The starting design was an antibody Fv modelled against a DUF3489 domain-containing protein from Phenylobacterium sp., where it sat across a largely helical patch rich in basic residues.

Target sequence, possibly one domain of the protein: MPNTPEAKARARKPRAANPAPAPAIEIPKGKLGQLVTLMARPQGATLTEMMTASGWQAHSVRGVIAGAVKRKLGLEVVSLKTDGARTYRISAPAAS

Starting design: VH: QITLKESGPTLVKPTQTLTLTCTFSGFSLTTRIMAVSWIRQPPGKALEWLASILDNDDEYYNPSLKSRLTVTKDTSKNQVVLTMTNMDPVDTATYYCARIDATTIDYWGQGTLVTVSS VL: DIQMTQSPSSLSTSVGDRVTITCRASQDVDYLLAWYQQKPGKAPKLLIYDADDLQSGVASRFSGSGSGTDFTFTISSLQPEDVATYFCQQSLNMPLTFGQGTKLEIK

A model of the two together, with the target as the first chain:
């Protein structure tokens, strides 16, 4: 009869150093939620990406970012213009 | 406090051009995602959106009236001007200017009744 | 264009009653729906934005609910000063479009 079989070593992989965790975000249903998901990515989203995903007109996407996302959902959105393209990214929940 | 006020003629003859001025205070059209809009209401009828001009100079027009409408702004005077050509008696209505903050019309002027009659 | 249909077109009820008005959009407008009150000879006044958010300075007896295409506006306990016409308005797409209105009267 064989002796003790070789046991698989339990090694915990070290966790890679992570950037600060993104704020907790309650994702709404529907197109508003799709926009929030896009802007929650590390790279954020362009206006064109959000228009394509939602099927909404440019002014509607811009307005939702300024209104419903910021005021209704309490999320802070920052934008940066790079090489003529503006990206929108969720940076933190807005302070109440 | 945020206010908007419409000014211009109250009586216009058919075929004439209507020019209305919206003078507003308490906000600027240089603030991101702001607009001033023109909306009309014929007596006893529903509201009809006519045009909007945004902080970024974008202009939007009701497609059924687009050929007759022009909207302009002078941000230094806090004014928006609507021009509507070829007026007809069916255009008799109360004309409002209103502010859009983000997507929401949140403040309205008192309105001005424009009567189109010979 | 997005058509907005309100029901009922008119309503007569008593002080203290609960009032319910519905609005249907011909296309999905997500939460981008507002409710206005208009008294005779006056401009509309915003009550509810983004379907269920109460505008600052508006009494708490007013509320809204719904998303997508079906929306409800409620007055929890009707007051004499609430006699008015009420409209929904979709704010998703230009042209911005309004419901035809619901005239509310007291018996």
């Amino acid at each position: 009869m064989p002796n003790t079989p070789e046991a698989k070593a339990r090694a915990r992989k070290p966790r890679a150093a992570n950037p600060a965790p993104a704020p907790a975000i309650e994702i709404p249903k529907g197109k508003l939620g799709q926009l929030v998901t896009l802007m929650a990515r590390p790279q954020g989203a362009t206006l064109t990406e959000m228009m394509t995903a939602s099927g909404w007109q440019a002014h509607s996407v811009r307005g939702v970012i300024a209104g419903a996302v910021k005021r209704k959902l309490g999320l802070e959105v920052v934008s940066l213009k790079t090489d003529g393209a503006r990206t929108y990214r969720i940076s933190a929940p807005a302070a109440s | 406090q945020i206010t908007l006020k419409e000014s211009g003629p109250t009586l216009v003859k058919p075929t004439q051009t209507l020019t209305l001025t919206c003078t507003f205070s308490g906000f600027s059209l240089t603030t991101r995602i702001m607009a001033v809009s023109w909306i009309r209401q014929p007596p006893g009828k529903a509201l009809e959106w006519l045009a909007s001009i945004l902080d970024n100079d974008d202009e939007y027009y009701n497609p059924s009236l687009k050929s007759r409408l022009t909207v302009t702004k002078d941000t230094s005077k806090n004014q928006v001007v609507l021009t509507m050509t070829n007026m007809d008696p069916v255009d008799t209505a109360t004309y409002y200017c209103a502010r859009i903050d983000a997507t929401t019309i949140d403040y309205w002027g008192q309105g001005t009744l424009v009567t189109v009659s010979s | 264009d997005i058509q907005m249909t309100q029901s009922p077109s008119s309503l007569s009820t008593s002080v203290g009653d609960r009032v319910t008005i519905t609005c249907r959009a011909s296309q999905d407008v997500d939460y981008l729906l507002a409710w206005y009150q208009q008294k005779p000879g006056k401009a509309p006044k915003l009550l509810i934005y983004d379907a269920d958010d109460l505008q600052s300075g508006v009494a708490s007896r007013f509320s809204g609910s719904g998303s997508g295409t079906d929306f409800t506006f409620t007055i929890s306990s009707l007051q004499p000063e609430d006699v008015a016409t009420y409209f929904c308005q979709q704010s998703l797409n230009m042209p911005l479009t309004f419901g035809q209105g619901t005239k509310l009267e007291i018996k």

All structures and binding outcomes here were computational estimates, and none was measured. Binder residues carry the prefix H: (heavy chain) or L: (light chain), while unprefixed residues belong to the target. Numbering runs sequentially along each chain and follows no antibody scheme.

The heavy chain covered His59, Arg62, Gly63 and Ala66, with a salt bridge from H:Asp55 to Arg62. The light chain lay against the loop residues Trp56 and Gln57 and the helical residues Leu32, Ser60 and Val64, and it paired L:Asp52 and L:Asp53 with Lys72. Each trial was built on the current lead, initially this design, and compared with it.

## Trial 1: H:Y60N

H:Tyr60, in CDR-H2, rested against His59, and H:Y60N exchanged its ring for a small amide. Predicted binding was reduced. The asparagine could not be placed reliably, but it was probably too small to cover the histidine as the ring had.

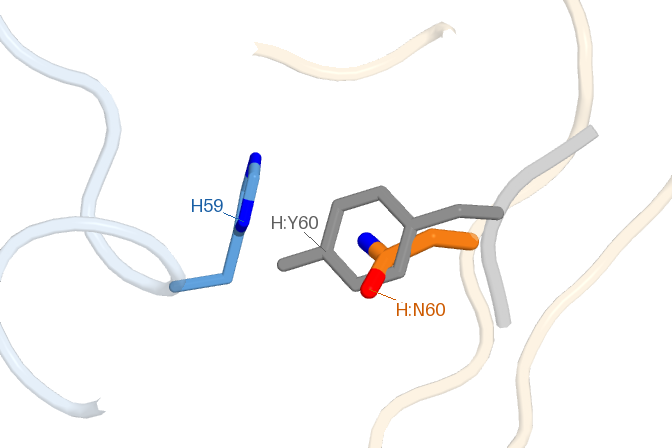
H:Y60N beside His59, with the old side chain in gray, the new one in orange and the target in blue. Only one of the repeated predictions is pictured each time, with dashes for its possible hydrogen bonds; the text counts only contacts that most of the models share.

## Trial 2: H:I33Q and L:D30Q

Two glutamines went in together. In CDR-H1, H:Ile33 had touched Arg62 and Ala66; in CDR-L1, L:Asp30 had touched Trp56 and hydrogen-bonded to the backbone of Leu32. Predicted binding was essentially unchanged, and the pair was not kept.

Both glutamines preserved their predecessors' packing, although the hydrogen bond disappeared and L:Leu32 lost contact with Trp56. These positions may have been tolerant, or opposing effects may have cancelled.

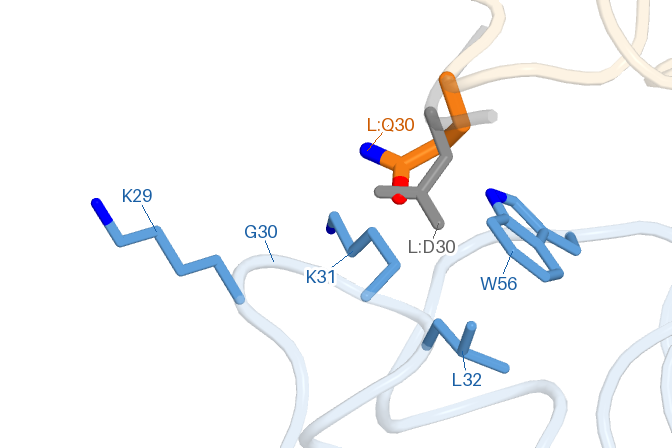
L:D30Q with Lys29, Gly30, Lys31, Leu32 and Trp56 of the target.

## Trial 3: H:Y60E

H:Y60E replaced the tyrosine lying against His59 with glutamate. The variant ranked lower, and the new side chain's position was uncertain. Histidine is mostly uncharged near neutral pH, so it is an unreliable partner for an acid. Taken with the asparagine result, this suggested that the aromatic surface mattered.

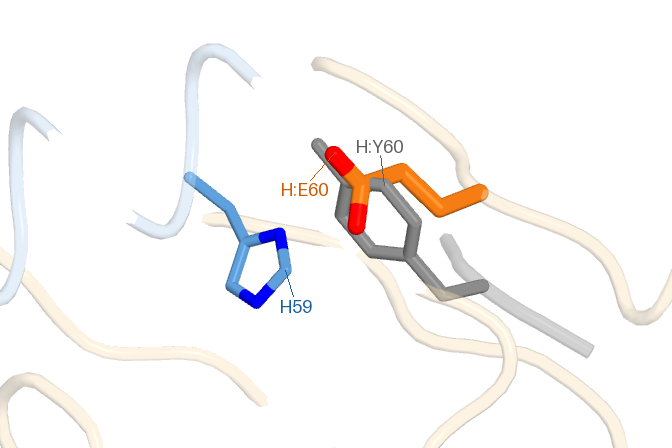
H:Y60E next to target His59.

## Trial 4: H:N56E

H:Asn56 in CDR-H2 only grazed Arg62, and H:N56E put a negative charge there. This came out behind in the prediction. With no dependable placement for the glutamate, the contacts did not explain why.

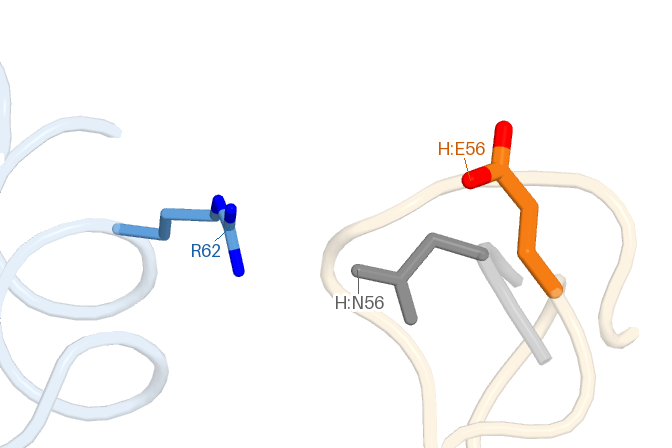
H:N56E near target Arg62.

## Trial 5: L:N93D

In CDR-L3, L:Asn93 leaned on Gln57. L:N93D kept nearly the same shape while adding a charge. The variant was inferior by the score. The aspartate's arrangement was unresolved, but a carboxylate is costly to remove from water, and neutral Gln57 may have offered too little in return.

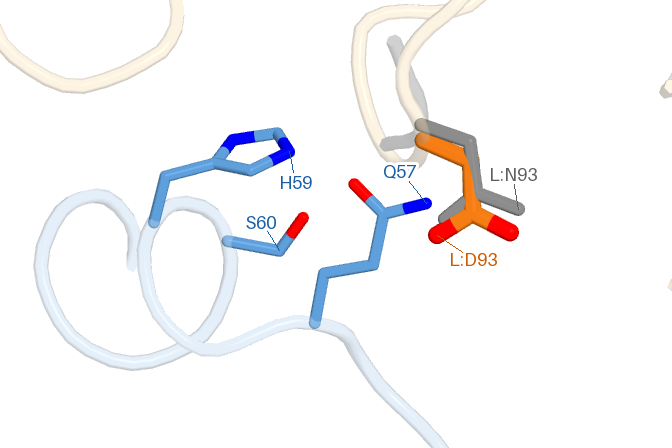
L:N93D with target Gln57, His59 and Ser60.

## Trial 6: H:L54D and H:D55W

These adjacent CDR-H2 mutations put aspartate in place of H:Leu54, which brushed His59 and Arg62, and tryptophan in place of H:Asp55, the salt-bridge partner of Arg62. Together they reduced predicted binding.

Neither new residue had a well-defined position. Losing the original salt bridge was a plausible cause, though the added bulk or the relocated charge could also have contributed.

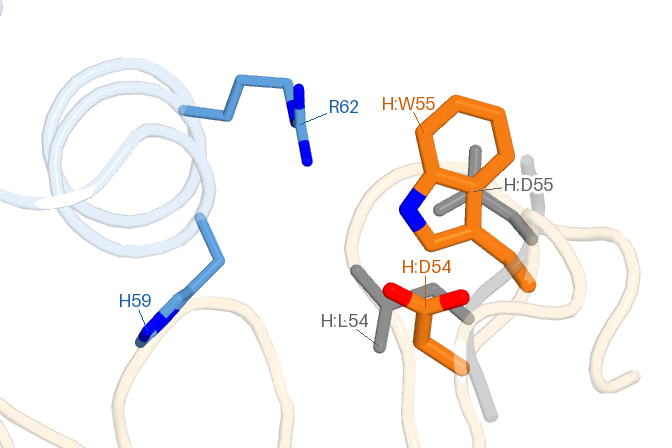
H:L54D and H:D55W beside target His59 and Arg62.

## Trial 7: H:N56D

H:N56D turned the asparagine at the edge of Arg62 into an acid of similar size. It ranked lower, leaving the starting design as the current lead. The model gave no trustworthy geometry for the aspartate. Since acids of both lengths had fallen behind, the trouble probably lay in the charge or in losing the amide's hydrogen-bond donor.

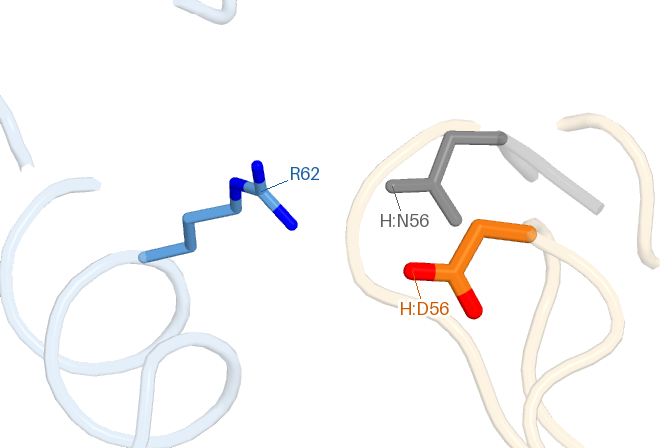
H:N56D alongside target Arg62.

## Trial 8: H:R32E

H:Arg32 in CDR-H1 held its positive charge close to Arg62 and Arg86, and H:R32E reversed that charge. Predicted binding improved, and this variant became the current lead.

The glutamate made no persistent target contact in this model, and L:Asp30 lost its hydrogen bond to the Leu32 backbone. The gain most likely came from relieving repulsion, since charges act on each other without touching.

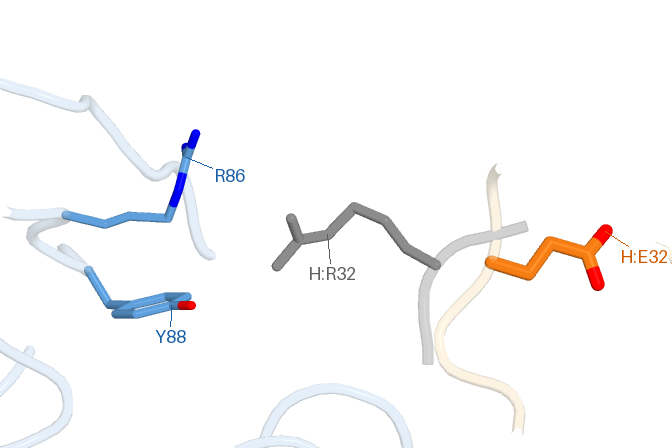
H:R32E with target Arg86 and Tyr88.

## Trial 9: L:L92T

L:Leu92 in CDR-L3 nestled against Trp56 while its backbone hydrogen-bonded to Ser60. L:L92T substituted the shorter, more polar threonine. The variant came out far behind in the prediction and was dropped.

The threonine could not be positioned with confidence. It probably covered less of the tryptophan, and its branching near the main chain may have disturbed the bond to Ser60.

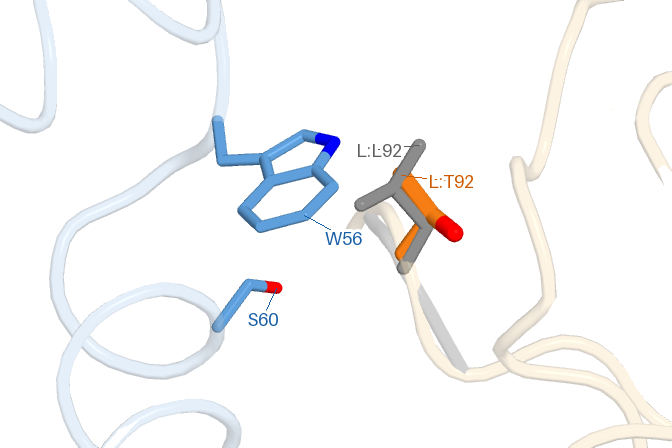
L:L92T beside target Trp56 and Ser60.

## Trial 10: L:D53E

L:D53E lengthened the CDR-L2 aspartate that formed a salt bridge with Lys72. Predicted binding stayed about level, so the current lead kept aspartate. The glutamate touched Lys72 without forming the bridge, a loss perhaps cushioned by neighbouring L:Asp52.

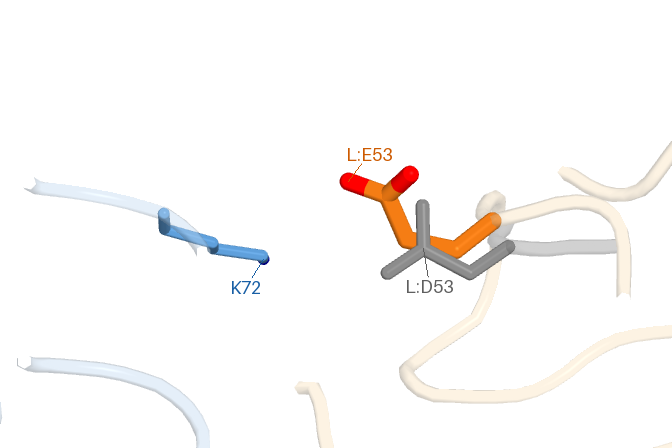
L:D53E next to target Lys72.

## Trial 11: L:Y31F

In the current lead, L:Tyr31 of CDR-L1 lay against Ala68. L:Y31F removed only its hydroxyl. The result was superior by the score and was carried forward.

The phenylalanine contacted Leu32 and Val64 as well as Ala68. These nonpolar side chains offer a hydroxyl no hydrogen bond, so the plain ring probably settled among them more easily.

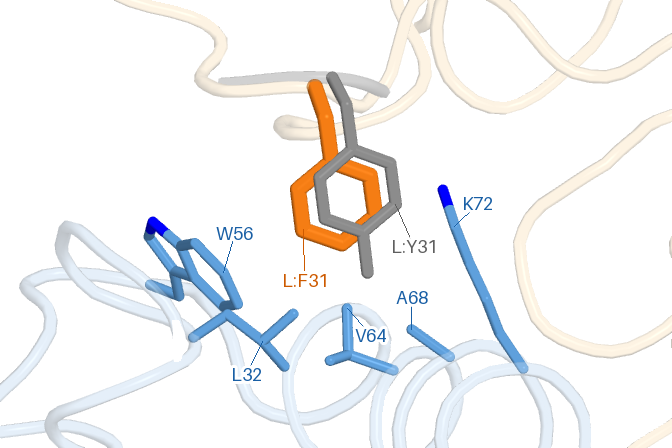
L:Y31F among target Leu32, Trp56, Val64, Ala68 and Lys72.

## Trial 12: H:L54Y

H:Leu54 still made only glancing contact with His59 and Arg62 when H:L54Y replaced it with tyrosine. This ranked higher and became the current lead.

The ring packed against His59, and hydrogen bonds appeared nearby: from H:Asn56 to Arg62, from H:Tyr60 to the His59 backbone, and from the L:Leu92 backbone to His59. The larger residue seemed to fill spare room and steady its neighbours.

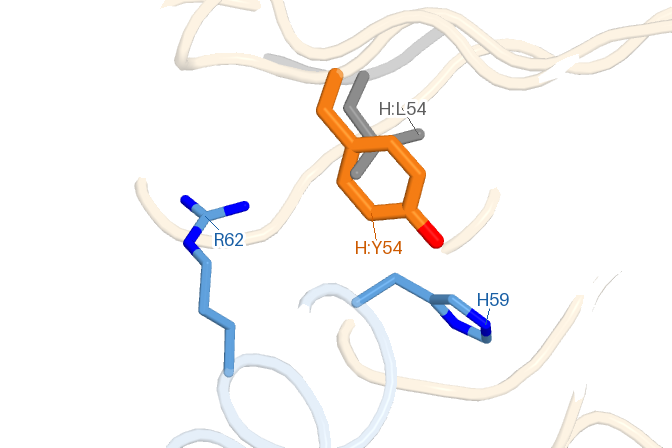
H:L54Y with target His59 and Arg62.

## Trial 13: H:D55R

H:D55R put a positive charge where H:Asp55 had paired with Arg62. Predicted binding was sharply reduced, and the aspartate stayed.

The arginine found no lasting partner on the target. H:Asn56 lost its hold on Arg62, and H:Tyr60 lost its hydrogen bond to His59. New salt bridges (H:Asp58 to Arg62, L:Asp50 to Arg71) and contact between L:Phe31 and Lys72 did not compensate. Turning attraction into repulsion probably unsettled this part of CDR-H2.

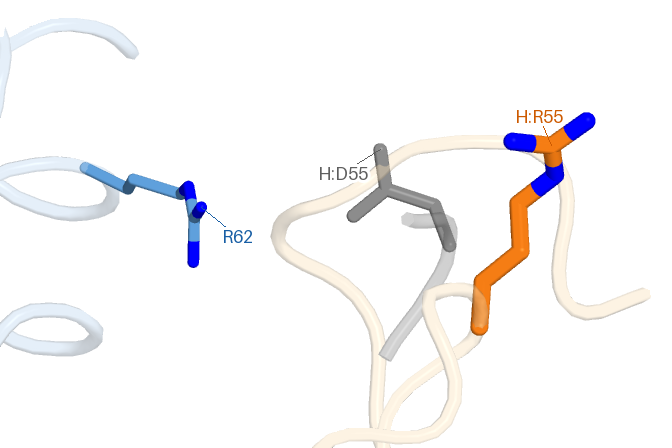
H:D55R near target Arg62.

## Trial 14: H:I33A and L:M94T

H:I33A trimmed the isoleucine resting on Arg62 and Ala66. L:M94T replaced a CDR-L3 methionine that touched His59 and hydrogen-bonded through its backbone to Gln57. The pair came out ahead in the prediction, and both mutations were kept.

The alanine only skimmed Arg62, Gly63 and Ala66, while the threonine retained the methionine's contacts and added a hydrogen bond to Gln57. That bond, reduced crowding near Arg62, or both could have helped; neither mutation was tried alone.

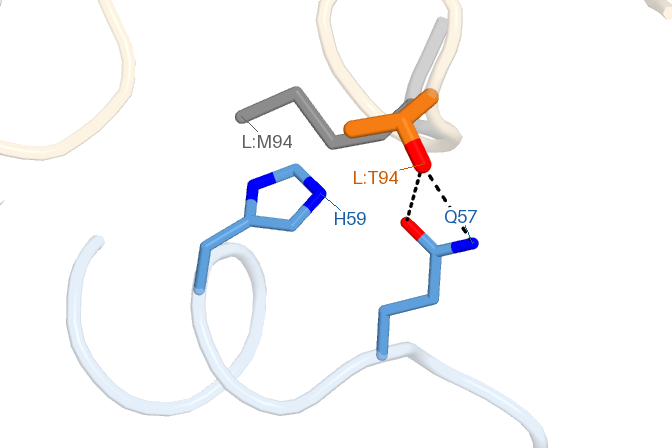
L:M94T beside target Gln57 and His59.

## Trial 15: L:L32N

L:Leu32 in CDR-L1 sat against Val64, and L:L32N substituted a polar residue of similar size. The variant ranked lower and was set aside.

The asparagine scarcely reached Val64, and the contacts of H:Ala102 with Ala66 and of L:Asn93 with Gln57 were lost. An amide was probably a poor match for this nonpolar surface.

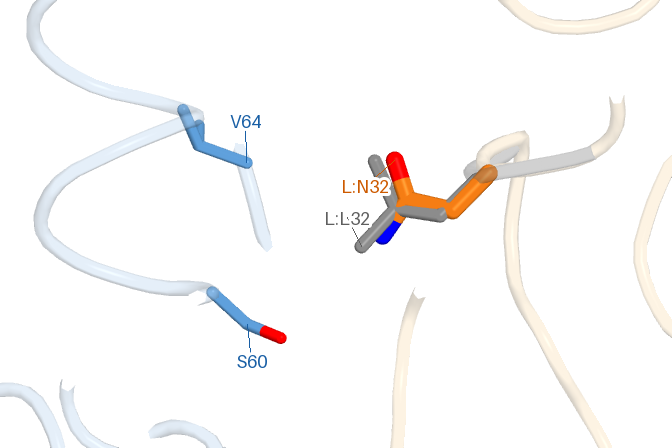
L:L32N with target Ser60 and Val64.

## The final design and the target's preferences

The best design overall came from trial 14: VH: QITLKESGPTLVKPTQTLTLTCTFSGFSLTTEAMAVSWIRQPPGKALEWLASIYDNDDEYYNPSLKSRLTVTKDTSKNQVVLTMTNMDPVDTATYYCARIDATTIDYWGQGTLVTVSS VL: DIQMTQSPSSLSTSVGDRVTITCRASQDVDFLLAWYQQKPGKAPKLLIYDADDLQSGVASRFSGSGSGTDFTFTISSLQPEDVATYFCQQSLNTPLTFGQGTKLEIK

It carried H:R32E, H:I33A, H:L54Y, L:Y31F and L:M94T and ranked far higher than the start. Its interface was confidently predicted and included salt bridges from H:Glu32 to Arg62 and from H:Asp101 to Arg71, with H:Ala102 and H:Thr103 of CDR-H3 lying over Gly63.

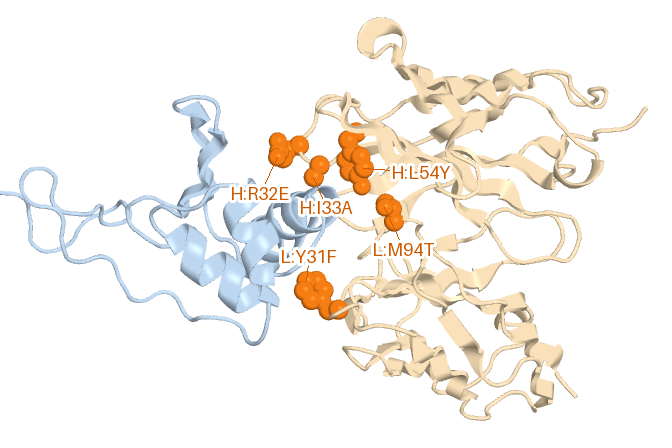
The final complex, with the target in pale blue, the binder in pale orange and side chains that differ from the start as orange spheres.

Around Arg62, the predictions favored acids at H:32 and H:55 with a neutral amide at H:56. Acids at L:52 and L:53 faced Lys72, and either length served at L:53. His59 was best matched by tyrosines at H:54 and H:60. The surface formed by Leu32, Trp56, Val64 and Ala68 favored nonpolar partners, namely L:Phe31, L:Leu32 and especially L:Leu92. Gln57 suited the neutral polar residues L:Asn93 and L:Thr94, although the threonine was assessed only together with H:Ala33.

The predictions argued against arginine at H:32 or H:55, against trading the H:60 ring or the leucines at L:32 and L:92 for polar side chains, and against acids at H:56 or L:93. Even on this basic surface, added negative charge was favored only in the right place.